# Fitting an antibody to the helices of EssB/YukC

On the helical surface of the Bacillus type VII secretion protein EssB/YukC, greasy and aromatic side chains lie among acids and bases. A binder there must cover the nonpolar patches without stranding charges away from water.

Target: MQTDPQYFLFWIHIGQGNSKEALDIARVLGDDRYIFTALVAYRNEIQNDDSLSAEEKQKQLDPIIKEMAKYEEKETTETSTNDSSD

Starting antibody Fv: VH: EVKLVESGGGLVQPGGSLRLSCATSGFRFDLFNMAWVRQPPGKALEWLAFIRYLLQGETTDYSASVKGRFTISRDNSQSILYLQMNTLRAEDSATYYCARVSVEGTGLAYWGQGTLVTVSA VL: QVLMTQTPLSLPVSLGDQASISCRSSQSLSSPNQPIQLEWYLQKPGQSPKLLIYKVSNRASGVPDRFSGSGSGTDFTLKISRVEAEDLGVYYCFQSQYSPHTFGGGTKLEIK

Predicted starting complex, target first:
Amino acid sequence: MQTDPQYFLFWIHIGQGNSKEALDIARVLGDDRYIFTALVAYRNEIQNDDSLSAEEKQKQLDPIIKEMAKYEEKETTETSTNDSSD
Amino acid sequence: EVKLVESGGGLVQPGGSLRLSCATSGFRFDLFNMAWVRQPPGKALEWLAFIRYLLQGETTDYSASVKGRFTISRDNSQSILYLQMNTLRAEDSATYYCARVSVEGTGLAYWGQGTLVTVSA
Amino acid sequence: QVLMTQTPLSLPVSLGDQASISCRSSQSLSSPNQPIQLEWYLQKPGQSPKLLIYKVSNRASGVPDRFSGSGSGTDFTLKISRVEAEDLGVYYCFQSQYSPHTFGGGTKLEIK
């Protein structure tokens, strides 16, 4: 179980639709799992924003998708395990 | 390179059980949603099951045809997806594919080559 | 459960023809707050399926621009402007908007 209060604040921001703030927290924590989760939420937030034109959506989505795609090409190491103390 | 390799298929009698494995490499497995899809010989694709990644709670969804008999699960430390198939029937005979969801939406962008399951007396 | 009905079941063509494949859902896939999660896949003989189109009209990476998707509500179409030999196989539509996710029955694109 994560005990750093920043992990709790991360989920509060996700639940409030503040994906940008959640992403900032995840980057400070340096935890790729939380960074990716915030990027997923941010992508969804932009996709669901009816105030944006298709062009405006694509402009905002392009950098998010590019960052998410870095995880498609990374090799996992066979000795790498998640630390339970994250 | 994203790679998905199914295994564990074979011949089994009705009422029997099999566990399929999908060994993955070339991506951060613990960050991606995964699915199982099957195809009986000469027939259409059928979506079976879906499992979300760790931080999304690893929650699951199933088609009506397999719910209660099949269990999707994942081992994030080994980067392996599983399908436990119980109470097998002749109509479960198919090639079974594992697939990974794309970063762009809910589409299945990466597929394995499949493993054949034959349920026959 | 959302039923996906494809027509035609078989589509014989000559190379260079335009081809059109229809997919109809049993209930609307349109949602005011989300893109429509409607995909098209191609399965070539002896191969695994490959994603062609996602979100109705977006081509997946490496898919030629002769493939196009369109539609809304319950009616969706895949068009191929000039059929090539490598386009032959079975095409599936797929909705991932509602659980359980469902494939159409397939359309076999084959030589006359």

All structures and outcomes here were computed with a model, and none was measured. Numbering is sequential along each chain; binder residues are marked VH or VL, and all others belong to the target. Each step was made on, and compared with, the incumbent, the best design so far.

## 1. VL N33T

VL N33, in CDR-L1, grazed target N48 and D50. With threonine there, predicted affinity fell, and the starting design stayed. The new residue brushed only N48, a difference too faint to explain the loss.

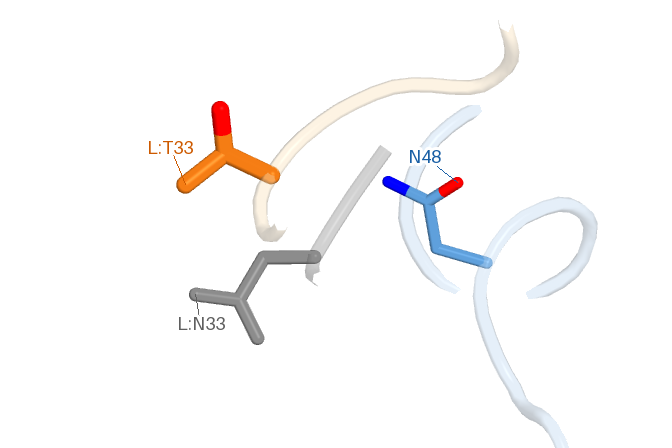
VL N33T near target N48, with the old binder laid onto the new pose (old side chain gray, new orange, target blue). The close-ups each come from a single predicted structure, whose polar contacts are dashed; only those that persist from model to model count as bonds in the text.

## 2. VH L31N

VH L31, in CDR-H1, rested against target R33, F36 and Y71. The variant was far less likely to bind, by the model, and was dropped. No reliable pose emerged. A polar amide was probably a poor replacement for leucine beside aromatic rings.

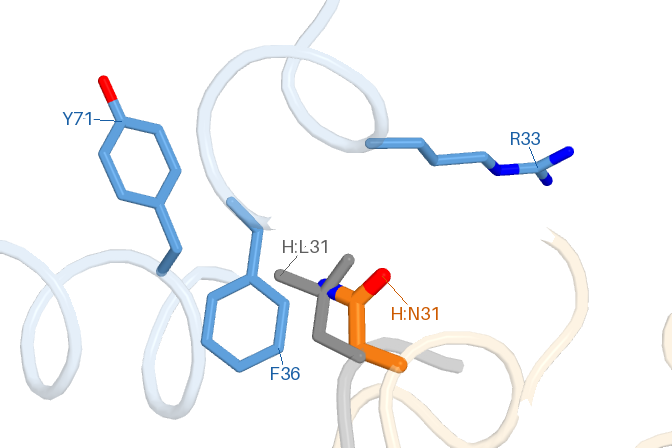
VH L31N with target R33, F36 and Y71.

## 3. VH G26H/L54F

VH G26 in CDR-H1 skirted target E72, E73 and K74, while VH L54 in CDR-H2 just reached R33. The pair was predicted to bind more weakly and was discarded. The model could not place it confidently, leaving the cause unclear.

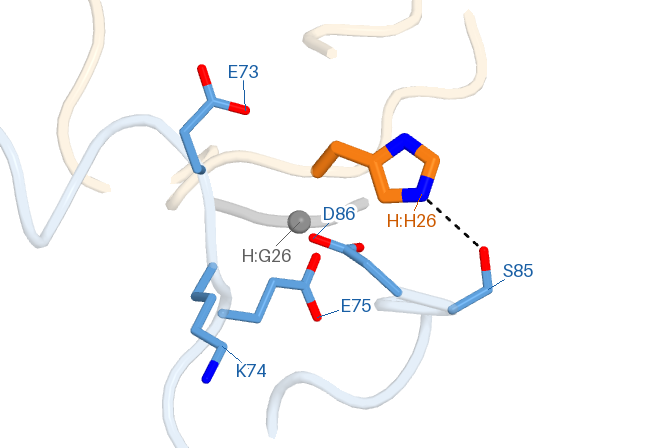
VH G26H with target E73, K74, E75, S85 and D86.

## 4. VH R28W

VH R28, in CDR-H1, formed a salt bridge with target D32, lay against Y71 and K74, and hydrogen-bonded to Y71 backbone to backbone. Predicted affinity rose, and this variant became the incumbent.

The tryptophan spread across D32, R33, F36, Y71 and K74. As the pose shifted, VH V103 gained F36 and VH V2 gained E73, while VH L31 lost R33 and Y71. Covering aromatic rings and the aliphatic stems of charged residues apparently outweighed an ion pair.

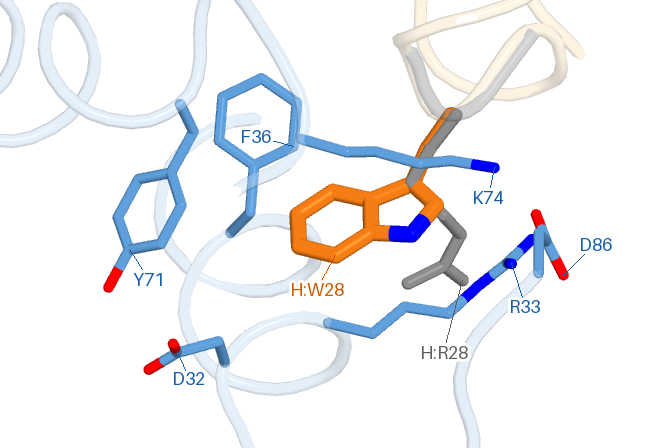
VH R28W with target D32, R33, F36, Y71, K74 and D86, the old binder laid onto the new pose.

## 5. VL N33T/Q34N

In CDR-L1, the backbone of VL N33 now hydrogen-bonded to target K57, and VL Q34 bonded to the backbone of Q47. Predicted affinity held about level, so the incumbent stood. Both replacements merely skimmed the region around A54 and K57, suggesting that those bonds contributed little.

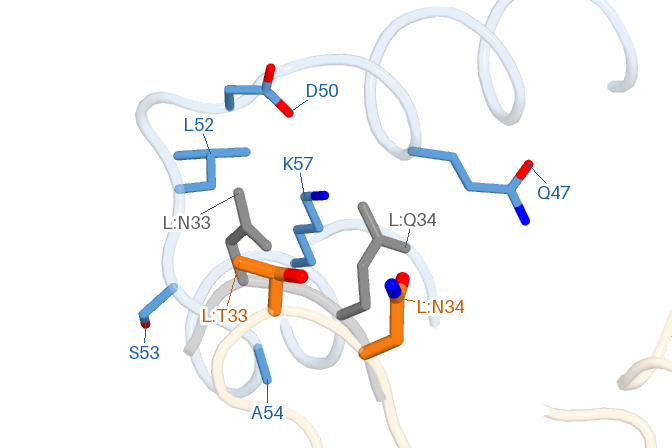
VL N33T/Q34N with target Q47, D50, L52, S53, A54 and K57.

## 6. VH W28F/L55N/R100I and VL P32L

VH W28 covered the patch around target F36, VH L55 grazed T37, and VH R100 in CDR-H3 held E72 by a salt bridge and a hydrogen bond. VL P32 shared a backbone bond with A54. This combination was expected to be a much weaker binder and was rejected.

The pose moved, the phenylalanine kept the patch except K74, and the other replacements made no lasting contact. Leaving E72 without its cation was a plausible cost, though no change was isolated.

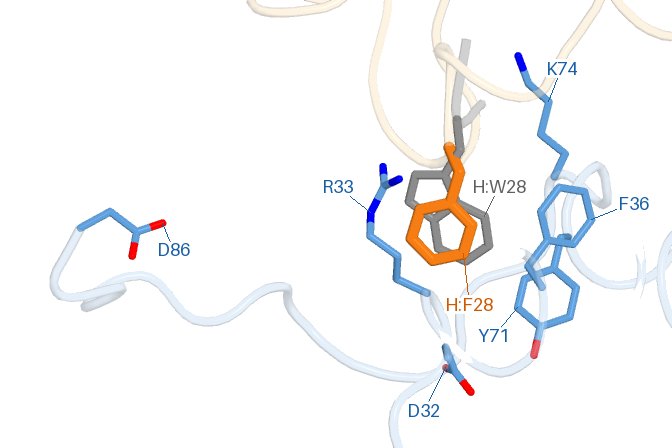
VH W28F with target D32, R33, F36, Y71, K74 and D86.

## 7. VH D30S/R100K

VH D30 in CDR-H1 formed a salt bridge with target R33, as VH R100 did with E72. The variant was predicted to bind about as tightly and was not adopted. Serine hydrogen-bonded to R33 and lysine reproduced arginine's bonds to E72, so both charges still had partners, which may explain the tolerance.

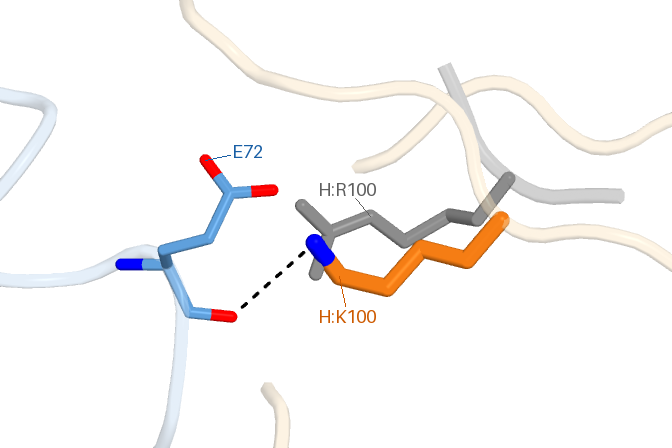
VH R100K with target E72.

## 8. VH G26Y/L55D/S102R and VL N33Y

VH G26 and VL N33 made backbone hydrogen bonds to target K74 and K57, respectively. VH L55 brushed T37, and VH S102 in CDR-H3 brushed E72. Predicted affinity fell, leaving the incumbent in place.

In a shifted pose, VH Y26 engaged T76, E78 and T79, VH D55 grazed A41 and N44, VH R102 leaned on E72, and VL Y33 met A54. Bonds to the polar, probably flexible tail may not have repaid those lost at A54 and Q47.

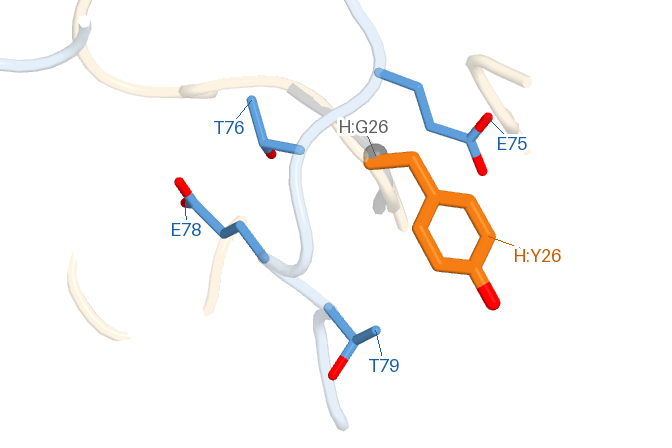
VH G26Y with target E75, T76, E78 and T79, the old binder laid onto the new pose.

## 9. VH G26T/L31E/F32V and VL S31E

VH L31 and VH F32 both pressed on target F36, VH G26 bonded to the K74 backbone, and VL S31 grazed A54. By the model, binding became far less likely, and the changes were abandoned. The pose was uncertain. Placing a charge beside F36 while removing a neighboring ring could have spoiled that patch, but the changes cannot be separated.

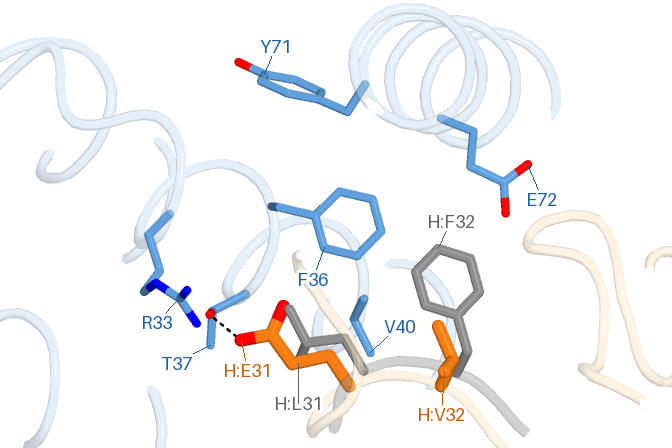
VH L31E/F32V with target R33, F36, T37, V40, Y71 and E72.

## 10. VH L31N/V103L and VL N33T/Q34T

VH L31 touched target F36. VH V103, in CDR-H3, nestled against F36, M68 and E72, its backbone bonding to R43 and E72. VL N33 and VL Q34 bonded to K57 and Q47. The result was expected to be a weaker binder and was set aside.

This time VH N31 stayed on F36 and hydrogen-bonded to T37. VH L103 kept the packing but lost the E72 bond, VL T33 kept K57, and VL T34 lost Q47. As in step 2, polarity beside F36 may have cost something.

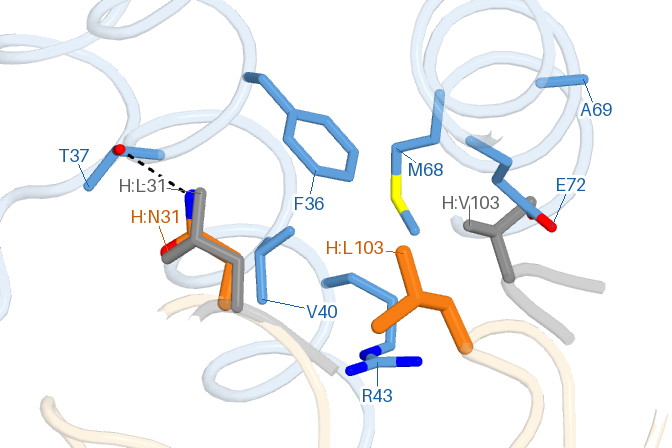
VH V103L/L31N with target F36, T37, V40, R43, M68, A69 and E72.

## 11. VL Q34S

VL Q34 hydrogen-bonded to the backbone of target Q47. Shortening it left predicted affinity essentially unchanged, and the incumbent remained. Serine found no stable partner, and VL bonds to A54, K57 and Q58 also disappeared, implying that this polar edge carried little weight.

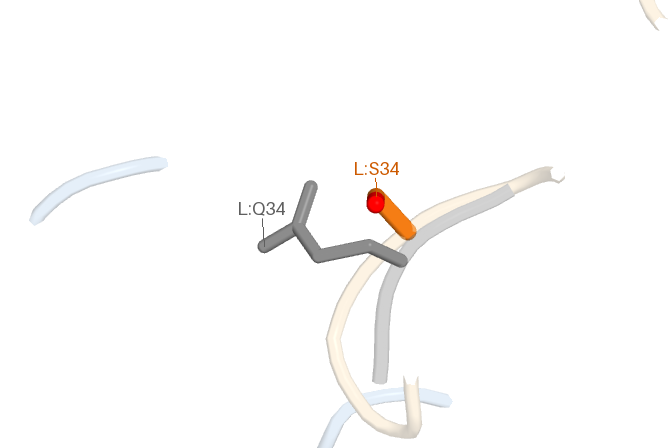
VL Q34S, the old binder laid onto the new pose, with no target residue close enough to draw.

## 12. VH D30H/F32Y/S102N and VL N33H

VH D30 paired with target R33, VH F32 lay on F36, VH S102 skimmed E72, and VL N33 bonded to K57. Predicted affinity dropped sharply, so the incumbent was kept.

VH H30 only grazed R33, and VH G26 lost its K74 bond. VH Y32 and VH N102 retained the old contacts, while VL H33 added D50. Leaving R33 unpaired or burying a tyrosine hydroxyl may have hurt, though the contacts hardly explain so large a fall.

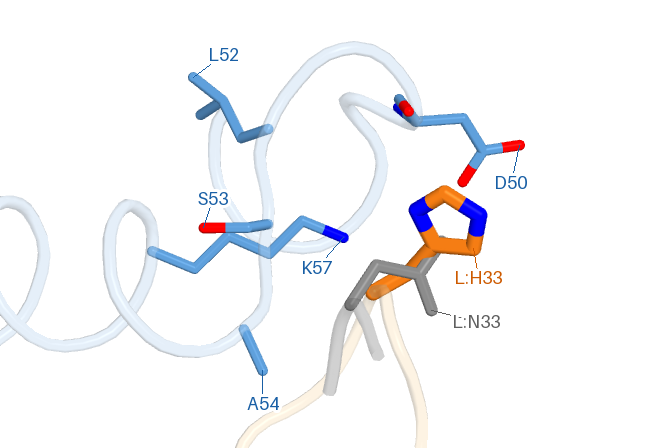
VL N33H with target D50, L52, S53, A54 and K57.

## 13. VH F27L/D30L/R100K/Y110I

VH F27 and VH Y110 lightly flanked target E72, while VH D30 and VH R100 formed salt bridges with R33 and E72. The variant was predicted to bind much more weakly and went no further. It had no dependable pose. Since lysine was tolerated in step 7, suspicion fell on losing R33's polar partner or the aromatics, which may have braced the loops.

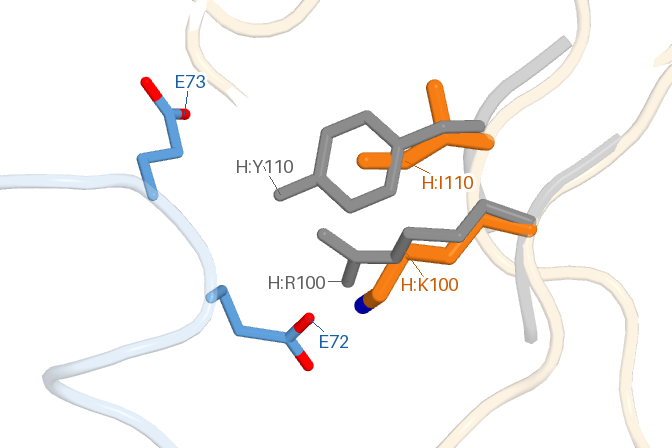
VH R100K/Y110I with target E72 and E73, the variant laid onto the earlier design's pose.

## 14. VH Y53N and VL P35F

VH Y53 in CDR-H2 sat against target V40, and VL P35 in CDR-L1 just reached A54 and Q58. This pair was predicted to bind more tightly and took over as incumbent.

The phenylalanine lay along K57, Q58 and L61. The asparagine only brushed V40, R43 and N44, but VH L55 settled onto T37, V40 and A41, perhaps using the vacated room. Either new patch could have supplied the gain.

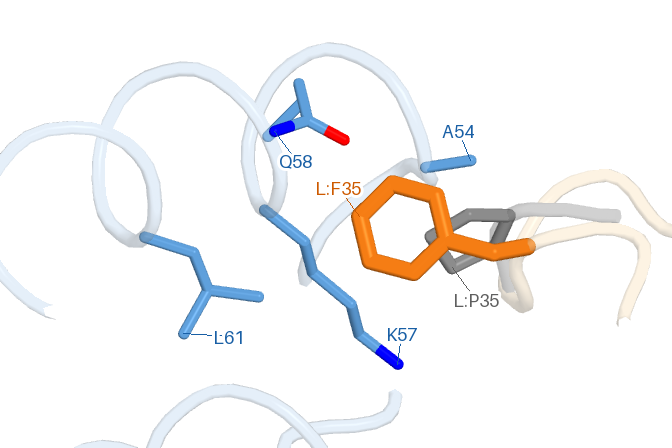
VL P35F with target A54, K57, Q58 and L61.

## 15. VH N53D/S102G and VL N33T/Q37A

VH N53 skimmed target V40, R43 and N44, and VH S102 skimmed E72. VL N33 bonded to L52 and K57, while VL Q37 had no consistent contact. Predicted affinity rose, and all these changes were carried forward.

VH D53 formed a salt bridge with R43, an appealing but unisolated explanation. VH G102 grazed R43 and E72, VL T33 kept K57, and VL A37 stayed clear. Hydrogen bonds to Q47 appeared from VH E104 and VL Q34, while VL F35 lost its packing.

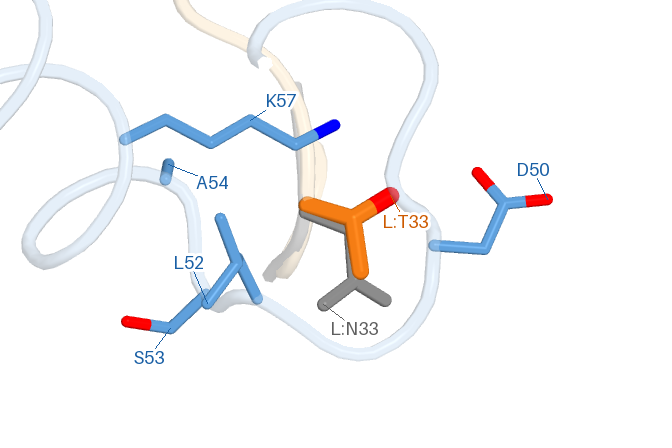
VL N33T with target D50, L52, S53, A54 and K57.

## What the target wants from a binder

The best design came from step 15 and carried VH R28W/Y53D/S102G and VL N33T/P35F/Q37A. It had a confident modelled interface and was predicted to bind far more tightly than the start.

Final Fv: VH: EVKLVESGGGLVQPGGSLRLSCATSGFWFDLFNMAWVRQPPGKALEWLAFIRDLLQGETTDYSASVKGRFTISRDNSQSILYLQMNTLRAEDSATYYCARVGVEGTGLAYWGQGTLVTVSA VL: QVLMTQTPLSLPVSLGDQASISCRSSQSLSSPTQFIALEWYLQKPGQSPKLLIYKVSNRASGVPDRFSGSGSGTDFTLKISRVEAEDLGVYYCFQSQYSPHTFGGGTKLEIK

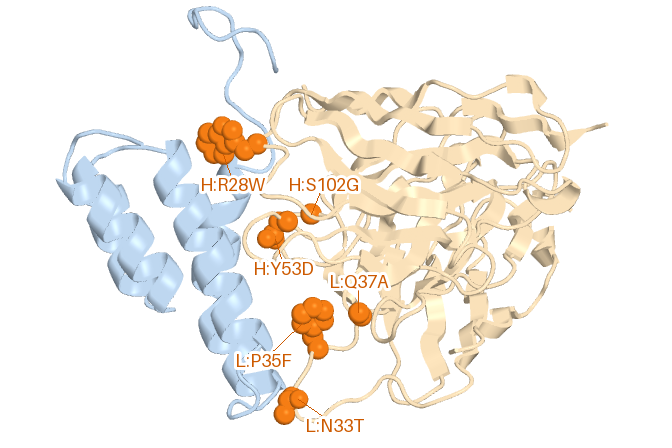
The final complex, target pale blue and binder pale orange, with side chains that differ from the start as orange spheres.

The predictions favor a nonpolar cover over target F36, Y71 and M68: tryptophan at VH 28, leucine at VH 31, phenylalanine at VH 32 and valine at VH 103, with VH L55 on the adjoining T37, V40 and A41. Of the gains, only the tryptophan's was isolated.

Around that cover, they favor partners for the target's charges: arginine or lysine at VH 100 for E72, aspartate or serine at VH 30 for R33, and probably aspartate at VH 53 for R43. The VL hydrogen bonds appear more negotiable.

They argue against polar residues at VH 31 and, on evidence from combined changes only, against replacing VH G26, altering VH F32, or leaving R33 or E72 unpaired.